The starting design was an antibody Fv modelled against ferredoxin, a small iron–sulfur electron carrier. All structures and binding outcomes described here came from computation, not measurement.

Target sequence: MAIMITDECINCGACEPECPNNAIYEGGAEWRLSDGTSLHGPQTTPMGNSYDADEANPPKSMDIYFIVTDKCTECQGFHDEPQCAAVCPVDCCVDDPDHRETQEQLLAKKAFLHL

Starting design: VH: DVQLQESGPSLVKPSQTLSLTCSVTGDSITSQPWSWIRKFPGNRLEYMGYVKRKGGATYNPSLKSRISITRDTSKNQYYLDLNSVTTEDTATYYCANAALQYWGQGTLVTVSA VL: DIVLTQSPATLSVTPGNSVSLSCRASQSIRRVLHWYQQKSHESPRLLIKAASRLESGIPSRFSGSGSGTDFTLSINSVETEDFGMYFCQQTINLPFTFGGGTKLEIK

In silico complex, binder last:
């Protein structure tokens, strides 16, 4: 499953630099598919969403750090486990029950984000 | 523009309960967790605990049986109660959000007979 | 509890020179280390989150580095408003703990 951040988040910021795809953003921040990826211009993600990779999108949360699901690979192909969960002092980085993905799907997402 | 202001007594007798109020403006107290920190004479800082967005609290284990952090969402205030104080609890008390981005001005509380 | 040891306890510097302040953790805290400044008669001010992320509104002469157990706050070309206390804090494990502080003072 993709990873999500719960409202237990205390906004410490520890998780943000640990993401290999730059999928994690501070609350209120605009985000881009191109941040931390090789993507540019019009894209359709493996999840079926369409973006211009270089254009800003509205924040998914104003109050907590948030994870852009289309950019989250659960660290598959980089690390043995999600690094955001490993550093969270309050265990607020958890599986997203609404986005069940197989290892094959997560590796395909990695390949998409990085060429 | 988030602002925090501590209020409460500046002098508390040993064995009594130290009670402080933090008034928050510019944000709802349900939008993020809010904390209490104290600074002892000699510049030692202690993170005392925080109240969660949903109303429960997390405490420093060193204070566990003596501390209570609560809130009143209708007043946009949260509170510190520290029971059974001694002179060792003399410190400047700060309220802040849990990430320590926004701080109150601090209030010195002296515990003395 | 995770102990953070800051050194030196006092650092005297002439304005215009650069300095580095050390924070050492008793066990690995990865990058979960934050830096605060406290000037006389003021509340603490967050400078840096997660070892190296500069907070909005903090001058670019401040920077942070390190991971694991050894961390550094650097101030390039110290200005007179930079004098005061500096604290590190870890938030990887409860209880969250602070270092004992470094006083930066005019030489």
């Amino acid at each position: 499953m993709a990873i999500m951040i719960t409202d237990e988040c205390i906004n410490c910021g520890a998780c943000e630099p640990e993401c290999p795809n730059n999928a994690i953003y501070e609350g209120g921040a605009e985000w881009r598919l191109s941040d931390g990826t090789s993507l540019h211009g019009p894209q359709t993600t493996p999840m079926g969403n369409s973006y211009d990779a270089d254009e800003a999108n509205p924040p998914k949360s104003m109050d907590i750090y948030f994870i852009v699901t289309d950019k989250c690979t659960e660290c598959q192909g980089f690390h043995d486990e999600p690094q955001c969960a490993a550093v969270c002092p309050v265990d607020c980085c958890v599986d997203d029950p609404d986005h069940r993905e197989t290892q094959e799907q997560l590796l395909a997402k990695k390949a998409f984000l990085h060429l | 523009d988030v602002q925090l202001q501590e209020s409460g007594p500046s002098l508390v007798k040993p064995s009594q309960t130290l009670s402080l109020t933090c008034s928050v403006t510019g944000d709802s107290i349900t939008s993020q967790p809010w904390s209490w920190i104290r600074k002892f004479p000699g510049n030692r800082l202690e993170y005392m605990g925080y109240v969660k967005r949903k109303g429960g609290a997390t405490y420093n284990p060193s204070l566990k049986s003596r501390i209570s952090i609560t809130r009143d969402t209708s007043k946009n205030q949260y509170y510190l109660d520290l029971n059974s104080v001694t002179t060792e609890d003399t410190a400047t008390y700060y309220c802040a959000n849990a990430a320590l981005q926004y701080w109150g001005q601090g209030t010195l509380v002296t515990v003395s007979a | 509890d995770i102990v953070l040891t800051q050194s030196p306890a006092t650092l005297s510097v002439t304005p215009g020179n650069s300095v580095s302040l050390s924070c050492r953790a008793s066990q690995s805290i990865r990058r979960v280390l934050h830096w605060y400044q406290q000037k006389s008669h003021e509340s603490p001010r967050l400078l840096i989150k997660a070892a190296s992320r500069l907070e909005s509104g903090i001058p670019s002469r401040f920077s942070g580095s390190g991971s694991g157990t050894d961390f550094t706050l650097s101030i390039n070309s110290v200005e007179t408003e930079d004098f005061g206390m500096y604290f590190c804090q870890q938030t990887i494990n409860l209880p969250f703990t602070f270092g004992g502080g470094t006083k930066l003072e005019i030489k």

Residues are numbered sequentially along each chain, not by an antibody scheme. Binder residues are marked VH or VL, and unmarked residues belong to the target.

The Fv sat mainly on the target's loops, with VH P33, VH Y50, VH A98 and VL F96 gathered around I10. In CDR-H2, VH K52 and VH K54 formed salt bridges with E8 and D7, respectively, while VH R53 hydrogen-bonded to the target's backbone. VL R30 and VL R31 paired with the helical residue E18, and VL R53 with E16 and E26. This design was the first reference, meaning the best design so far, on which each step was built and against which it was judged.

## Step 1: VH K52T

VH K52T was predicted to impair binding severely. The lysine had rested against E8 and formed a salt bridge with it, which a short, neutral threonine cannot do. That loss may explain the result, but the variant could not be placed reliably on the target.

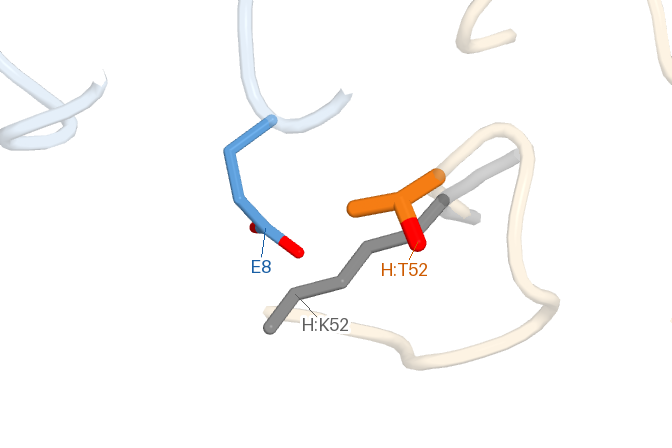
VH K52T near E8, overlaid on the earlier design's pose, with the old side chain gray, the new one orange and target residues blue. Throughout, dashed lines are the polar contacts of just the one model drawn; the text goes by what most predictions agree on, which may be fewer bonds.

## Step 2: VL A50V

In CDR-L2, VL A50V was predicted to improve binding, and it entered the reference. Alanine had only grazed G13, A14 and P17, whereas valine settled against G13 and P17, probably filling a small nonpolar gap. VL I92 also gained contact with V87, although VL K49 lost contact with C12 and VL R53 its hydrogen bond to Y65.

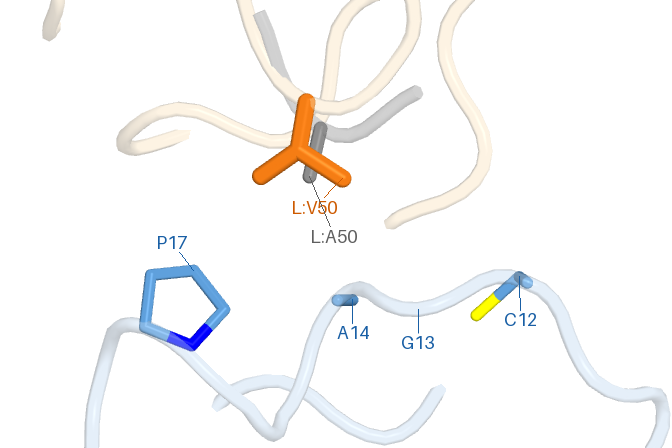
VL A50V with C12, G13, A14 and P17.

## Step 3: VH S31N, VL V50A and VL L94F

Together, VH S31N, VL V50A and VL L94F were predicted to impair binding greatly. VH S31 had brushed D63, VL L94 had brushed P89, and VL V50 had covered G13 and P17. The variant gave no dependable model of the complex, so contacts could not show which substitution mattered.

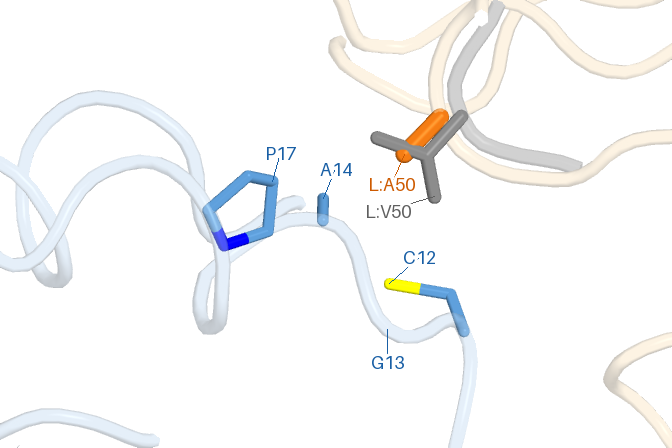
VL V50A with C12, G13, A14 and P17.

## Step 4: VL T91F

The CDR-L3 substitution VL T91F was predicted to improve binding and was carried forward. Threonine had scarcely reached C12 and P89, while phenylalanine lay against I10 and C12, plausibly extending the hydrophobic cluster around I10. VL H34 also gained a hydrogen bond to the C12 backbone.

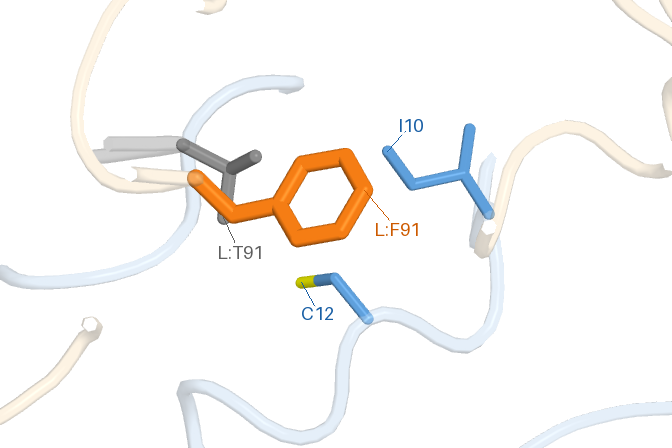
VL T91F beside I10 and C12.

## Step 5: VH R53M

VH R53M was predicted to impair binding. Arginine had hydrogen-bonded to the backbone of D7, C9 and D63. Methionine's side chain cannot donate such bonds, and its new nonpolar contact with I64 apparently did not compensate.

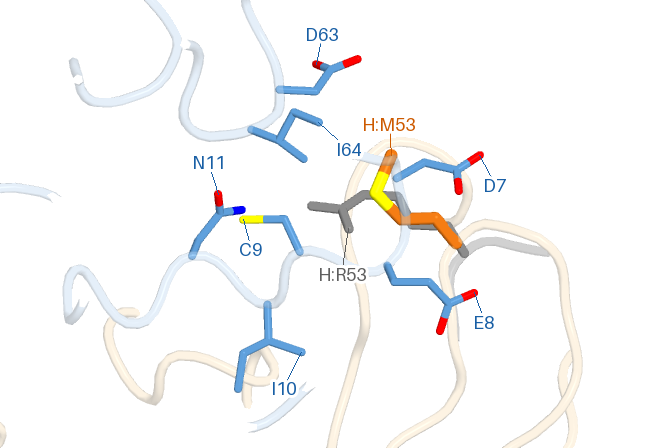
VH R53M with D7, C9, D63 and I64.

## Step 6: VL F96L

A change in CDR-L3, VL F96L, was predicted to impair binding. The ring had touched both I10 and P89, but leucine, probably too small for the space, kept no consistent contact. VH A99 gained a backbone hydrogen bond with I10, while a salt bridge between VL K49 and E26 was lost.

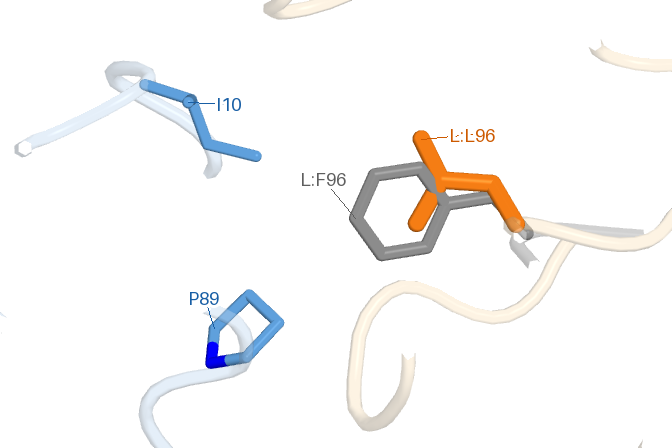
VL F96L beside I10 and P89.

## Step 7: VH R53I, VL I92L and VL L94Y

Combining VH R53I, VL I92L and VL L94Y was predicted to impair binding sharply. VH I53 made none of arginine's backbone hydrogen bonds, VL L92 preserved the contact with V87, and VL Y94 found no lasting partner. The missing bonds echoed step 5, though no substitution was tested alone.

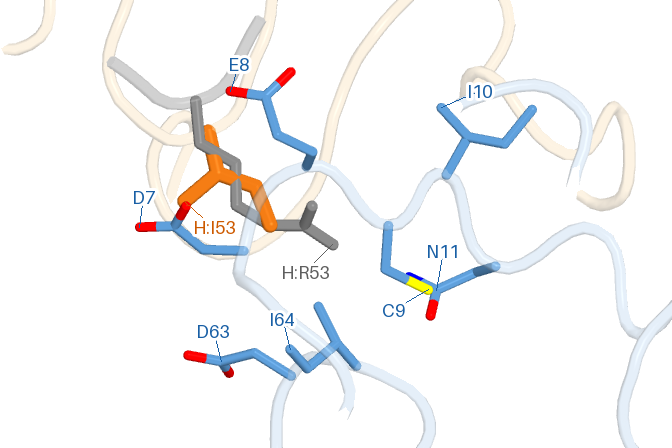
VH R53I with D7, C9, D63 and I64.

## Step 8: VH A98N

In CDR-H3, VH A98N was predicted to impair binding severely. Asparagine exchanged alanine's nonpolar contact with I10 for a hydrogen bond to that residue's backbone. VL F91 also lost contact with I10, and VH K54 with D7, suggesting that the larger, polar side chain disturbed a tight fit.

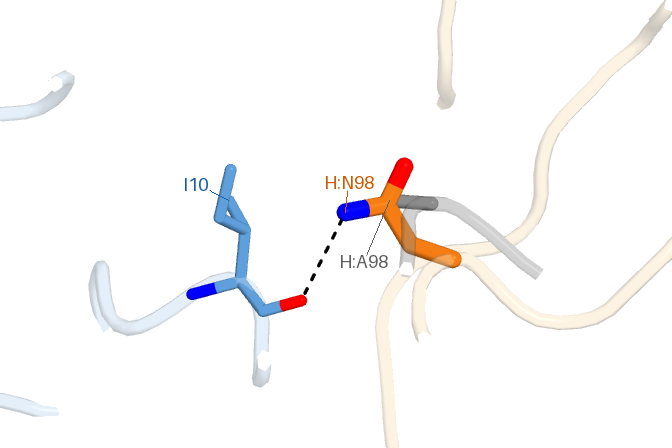
VH A98N next to I10.

## Step 9: VL F96W

VL F96W was predicted to impair binding. Tryptophan retained I10 and P89 and also reached V90, while VH K54 lost its packing against D7. The contacts did not clearly explain the result, although the bulkier ring may have strained the fit.

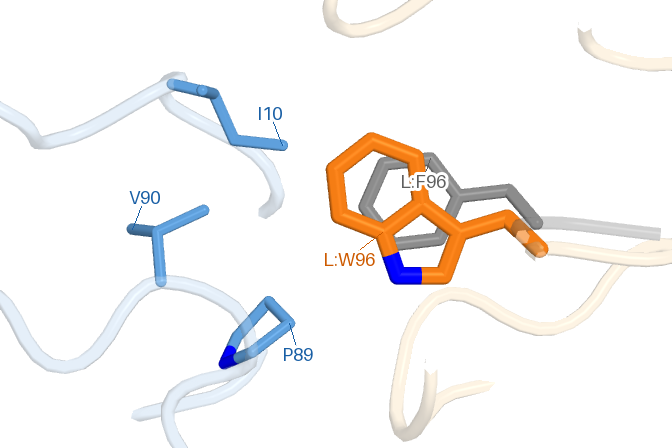
VL F96W with I10, P89 and V90.

## Step 10: VL R30W, VL R53K and VL L94Q

As a set, VL R30W, VL R53K and VL L94Q were predicted to improve binding, and all three joined the reference. VL R30 had formed a salt bridge with E18, hydrogen-bonded to Q83 and touched V87. Tryptophan gave up the polar bonds but spread across the helical residues E18, Q83, A86 and V87.

VL K53 formed salt bridges with E16 and E26, where arginine had by then held only E16. VL Q94 replaced a glancing contact with a hydrogen bond to the P89 backbone. Broader packing, charge pairing and the new bond could each have helped, but their shares could not be separated.

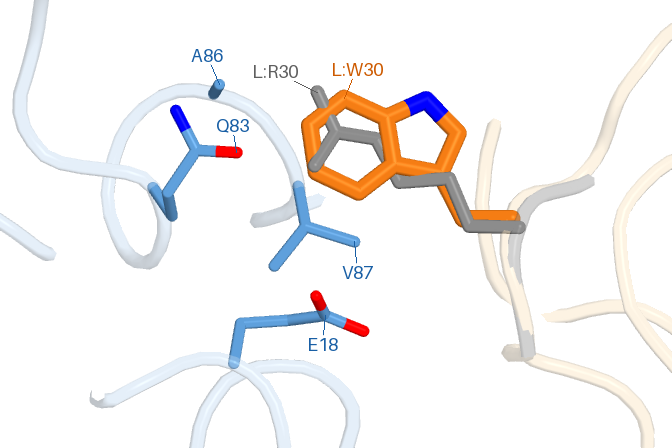
VL R30W with E18, Q83, A86 and V87.

## Step 11: VL F91H

VL F91H was predicted to impair binding. Histidine stayed against C12 but lost phenylalanine's contact with I10. A smaller, more polar ring was probably a poorer partner for that aliphatic side chain.

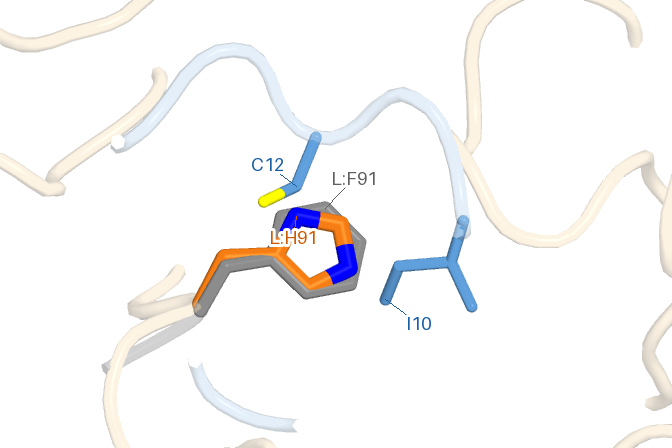
VL F91H beside I10 and C12.

## Step 12: VH P33S

The CDR-H1 substitution VH P33S was predicted to impair binding. Proline had pressed against I10, whereas serine only skimmed C9 and I10. VH K52 lost its packing against E8, and VH R53 traded its backbone bonds to D7 and C9 for a salt bridge with D63 and contact with I64. The rigid proline may therefore also have helped position CDR-H2.

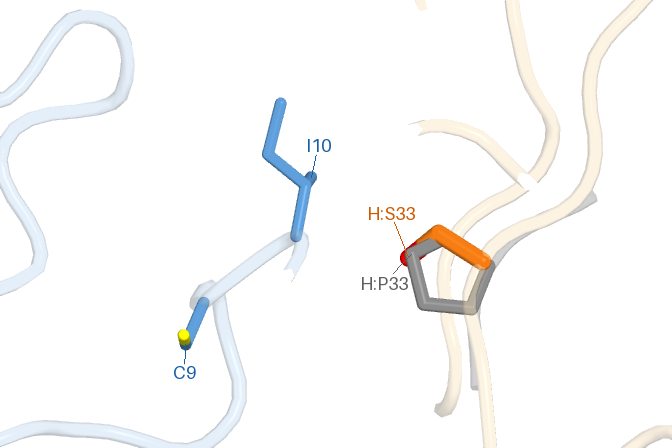
VH P33S near C9 and I10.

## Step 13: VL H34L

In CDR-L1, VL H34L was predicted to impair binding. Leucine's nonpolar side chain could not reproduce histidine's hydrogen bond to the C12 backbone and made no stable contact, which probably accounted for the decline. A hydrogen bond from the framework residue VL K49 to Y65 also disappeared.

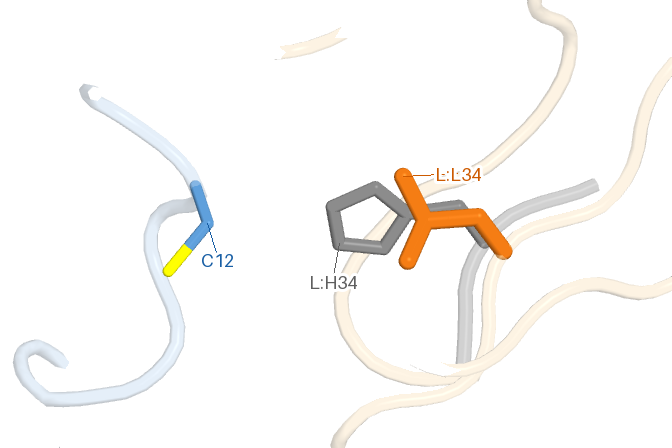
VL H34L next to C12.

## Step 14: VL V50S

VL V50S was predicted to impair binding. Serine hydrogen-bonded to the G13 backbone but gave up valine's close fit against G13 and P17. Taken with step 2, this suggested that nonpolar bulk mattered more here than an added polar bond.

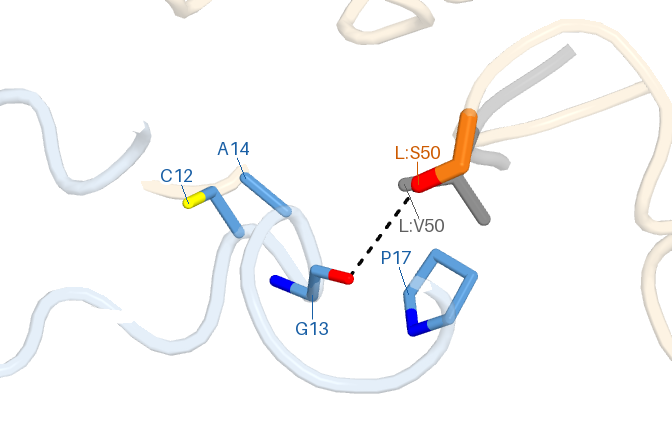
VL V50S with C12, G13, A14 and P17.

## Step 15: VH R53G, VL F91W and VL I92V

Introduced together, VH R53G, VL F91W and VL I92V were predicted to impair binding greatly. Glycine removed arginine's backbone bonds, tryptophan retained I10 and C12, and valine lost V87 and only just reached P89. The hydrogen bonds from VL K49 to Y65 and VL Q94 to P89 also vanished. Losing the arginine probably contributed, but its effect was not isolated.

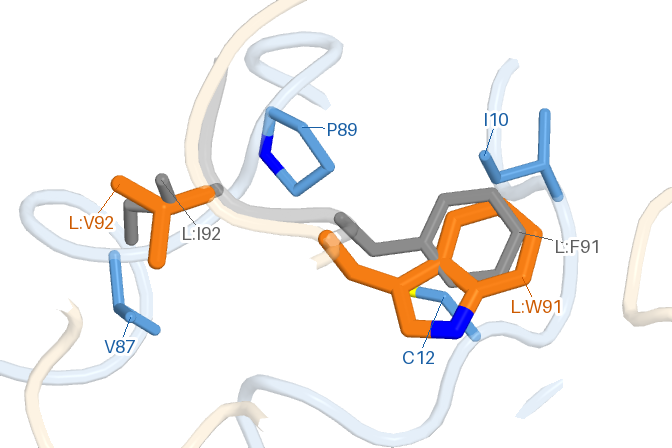
VL F91W and VL I92V with I10, C12, V87 and P89.

## Step 16: VH R53V

On its own, VH R53V was predicted to impair binding. The hydrogen bonds to D7, C9 and D63 gave way to a faint contact with D7. As with the other replacements here, the site appeared to need both arginine's reach and its hydrogen-bond donors.

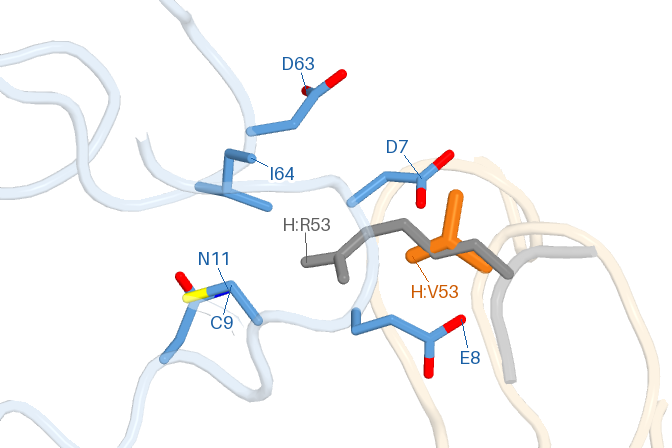
VH R53V with D7, C9, D63 and I64.

## Step 17: VL F96Y

VL F96Y was predicted to impair binding. Tyrosine met I10 and P89 as phenylalanine had, but VL Q94 lost its hydrogen bond to P89. The added hydroxyl may have been poorly accommodated in this nonpolar site.

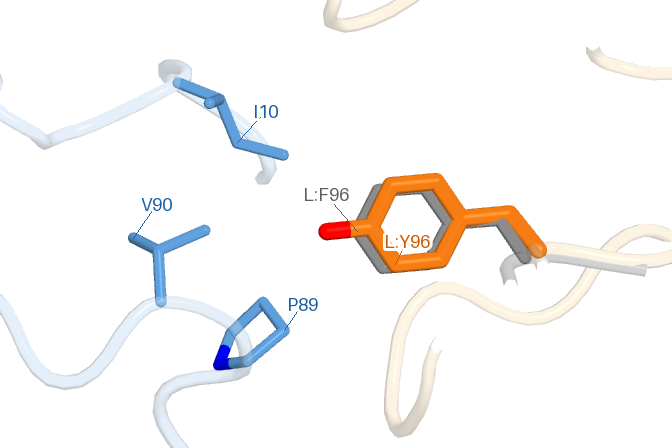
VL F96Y with I10, P89 and V90.

## The final design

The best design was the reference set in step 10, carrying VL R30W, VL A50V, VL R53K, VL T91F and VL L94Q, with VH unchanged. Its interface was modelled with confidence, and it was predicted to bind far better than the starting design.

Final design: VH: DVQLQESGPSLVKPSQTLSLTCSVTGDSITSQPWSWIRKFPGNRLEYMGYVKRKGGATYNPSLKSRISITRDTSKNQYYLDLNSVTTEDTATYYCANAALQYWGQGTLVTVSA VL: DIVLTQSPATLSVTPGNSVSLSCRASQSIWRVLHWYQQKSHESPRLLIKVASKLESGIPSRFSGSGSGTDFTLSINSVETEDFGMYFCQQFINQPFTFGGGTKLEIK

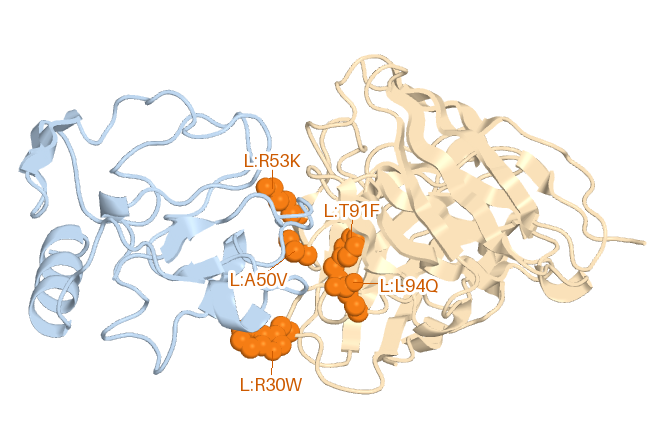
The final complex, with the target pale blue, the binder pale orange and side chains that differ from the start as orange spheres.

## What the predictions favored

The predictions favored a snug, nonpolar enclosure for I10, with proline at VH 33, a small alanine at VH 98 and phenylalanine at VL 91 and VL 96. Valine at VL 50 suited the neighboring G13 and P17. The target's backbone was best served by hydrogen bonds from VH R53 and VL H34, and E8 by the positive charge of VH K52. A broad ring at VL 30, lysine at VL 53 and glutamine at VL 94 were supported only as a group.

The predictions argued against removing the long, basic side chains at VH 52 and VH 53, and against shrinking, enlarging or hydroxylating VL F96. They also disfavored polar replacements for the side chains packed against I10, G13 and P17, even when these added a hydrogen bond.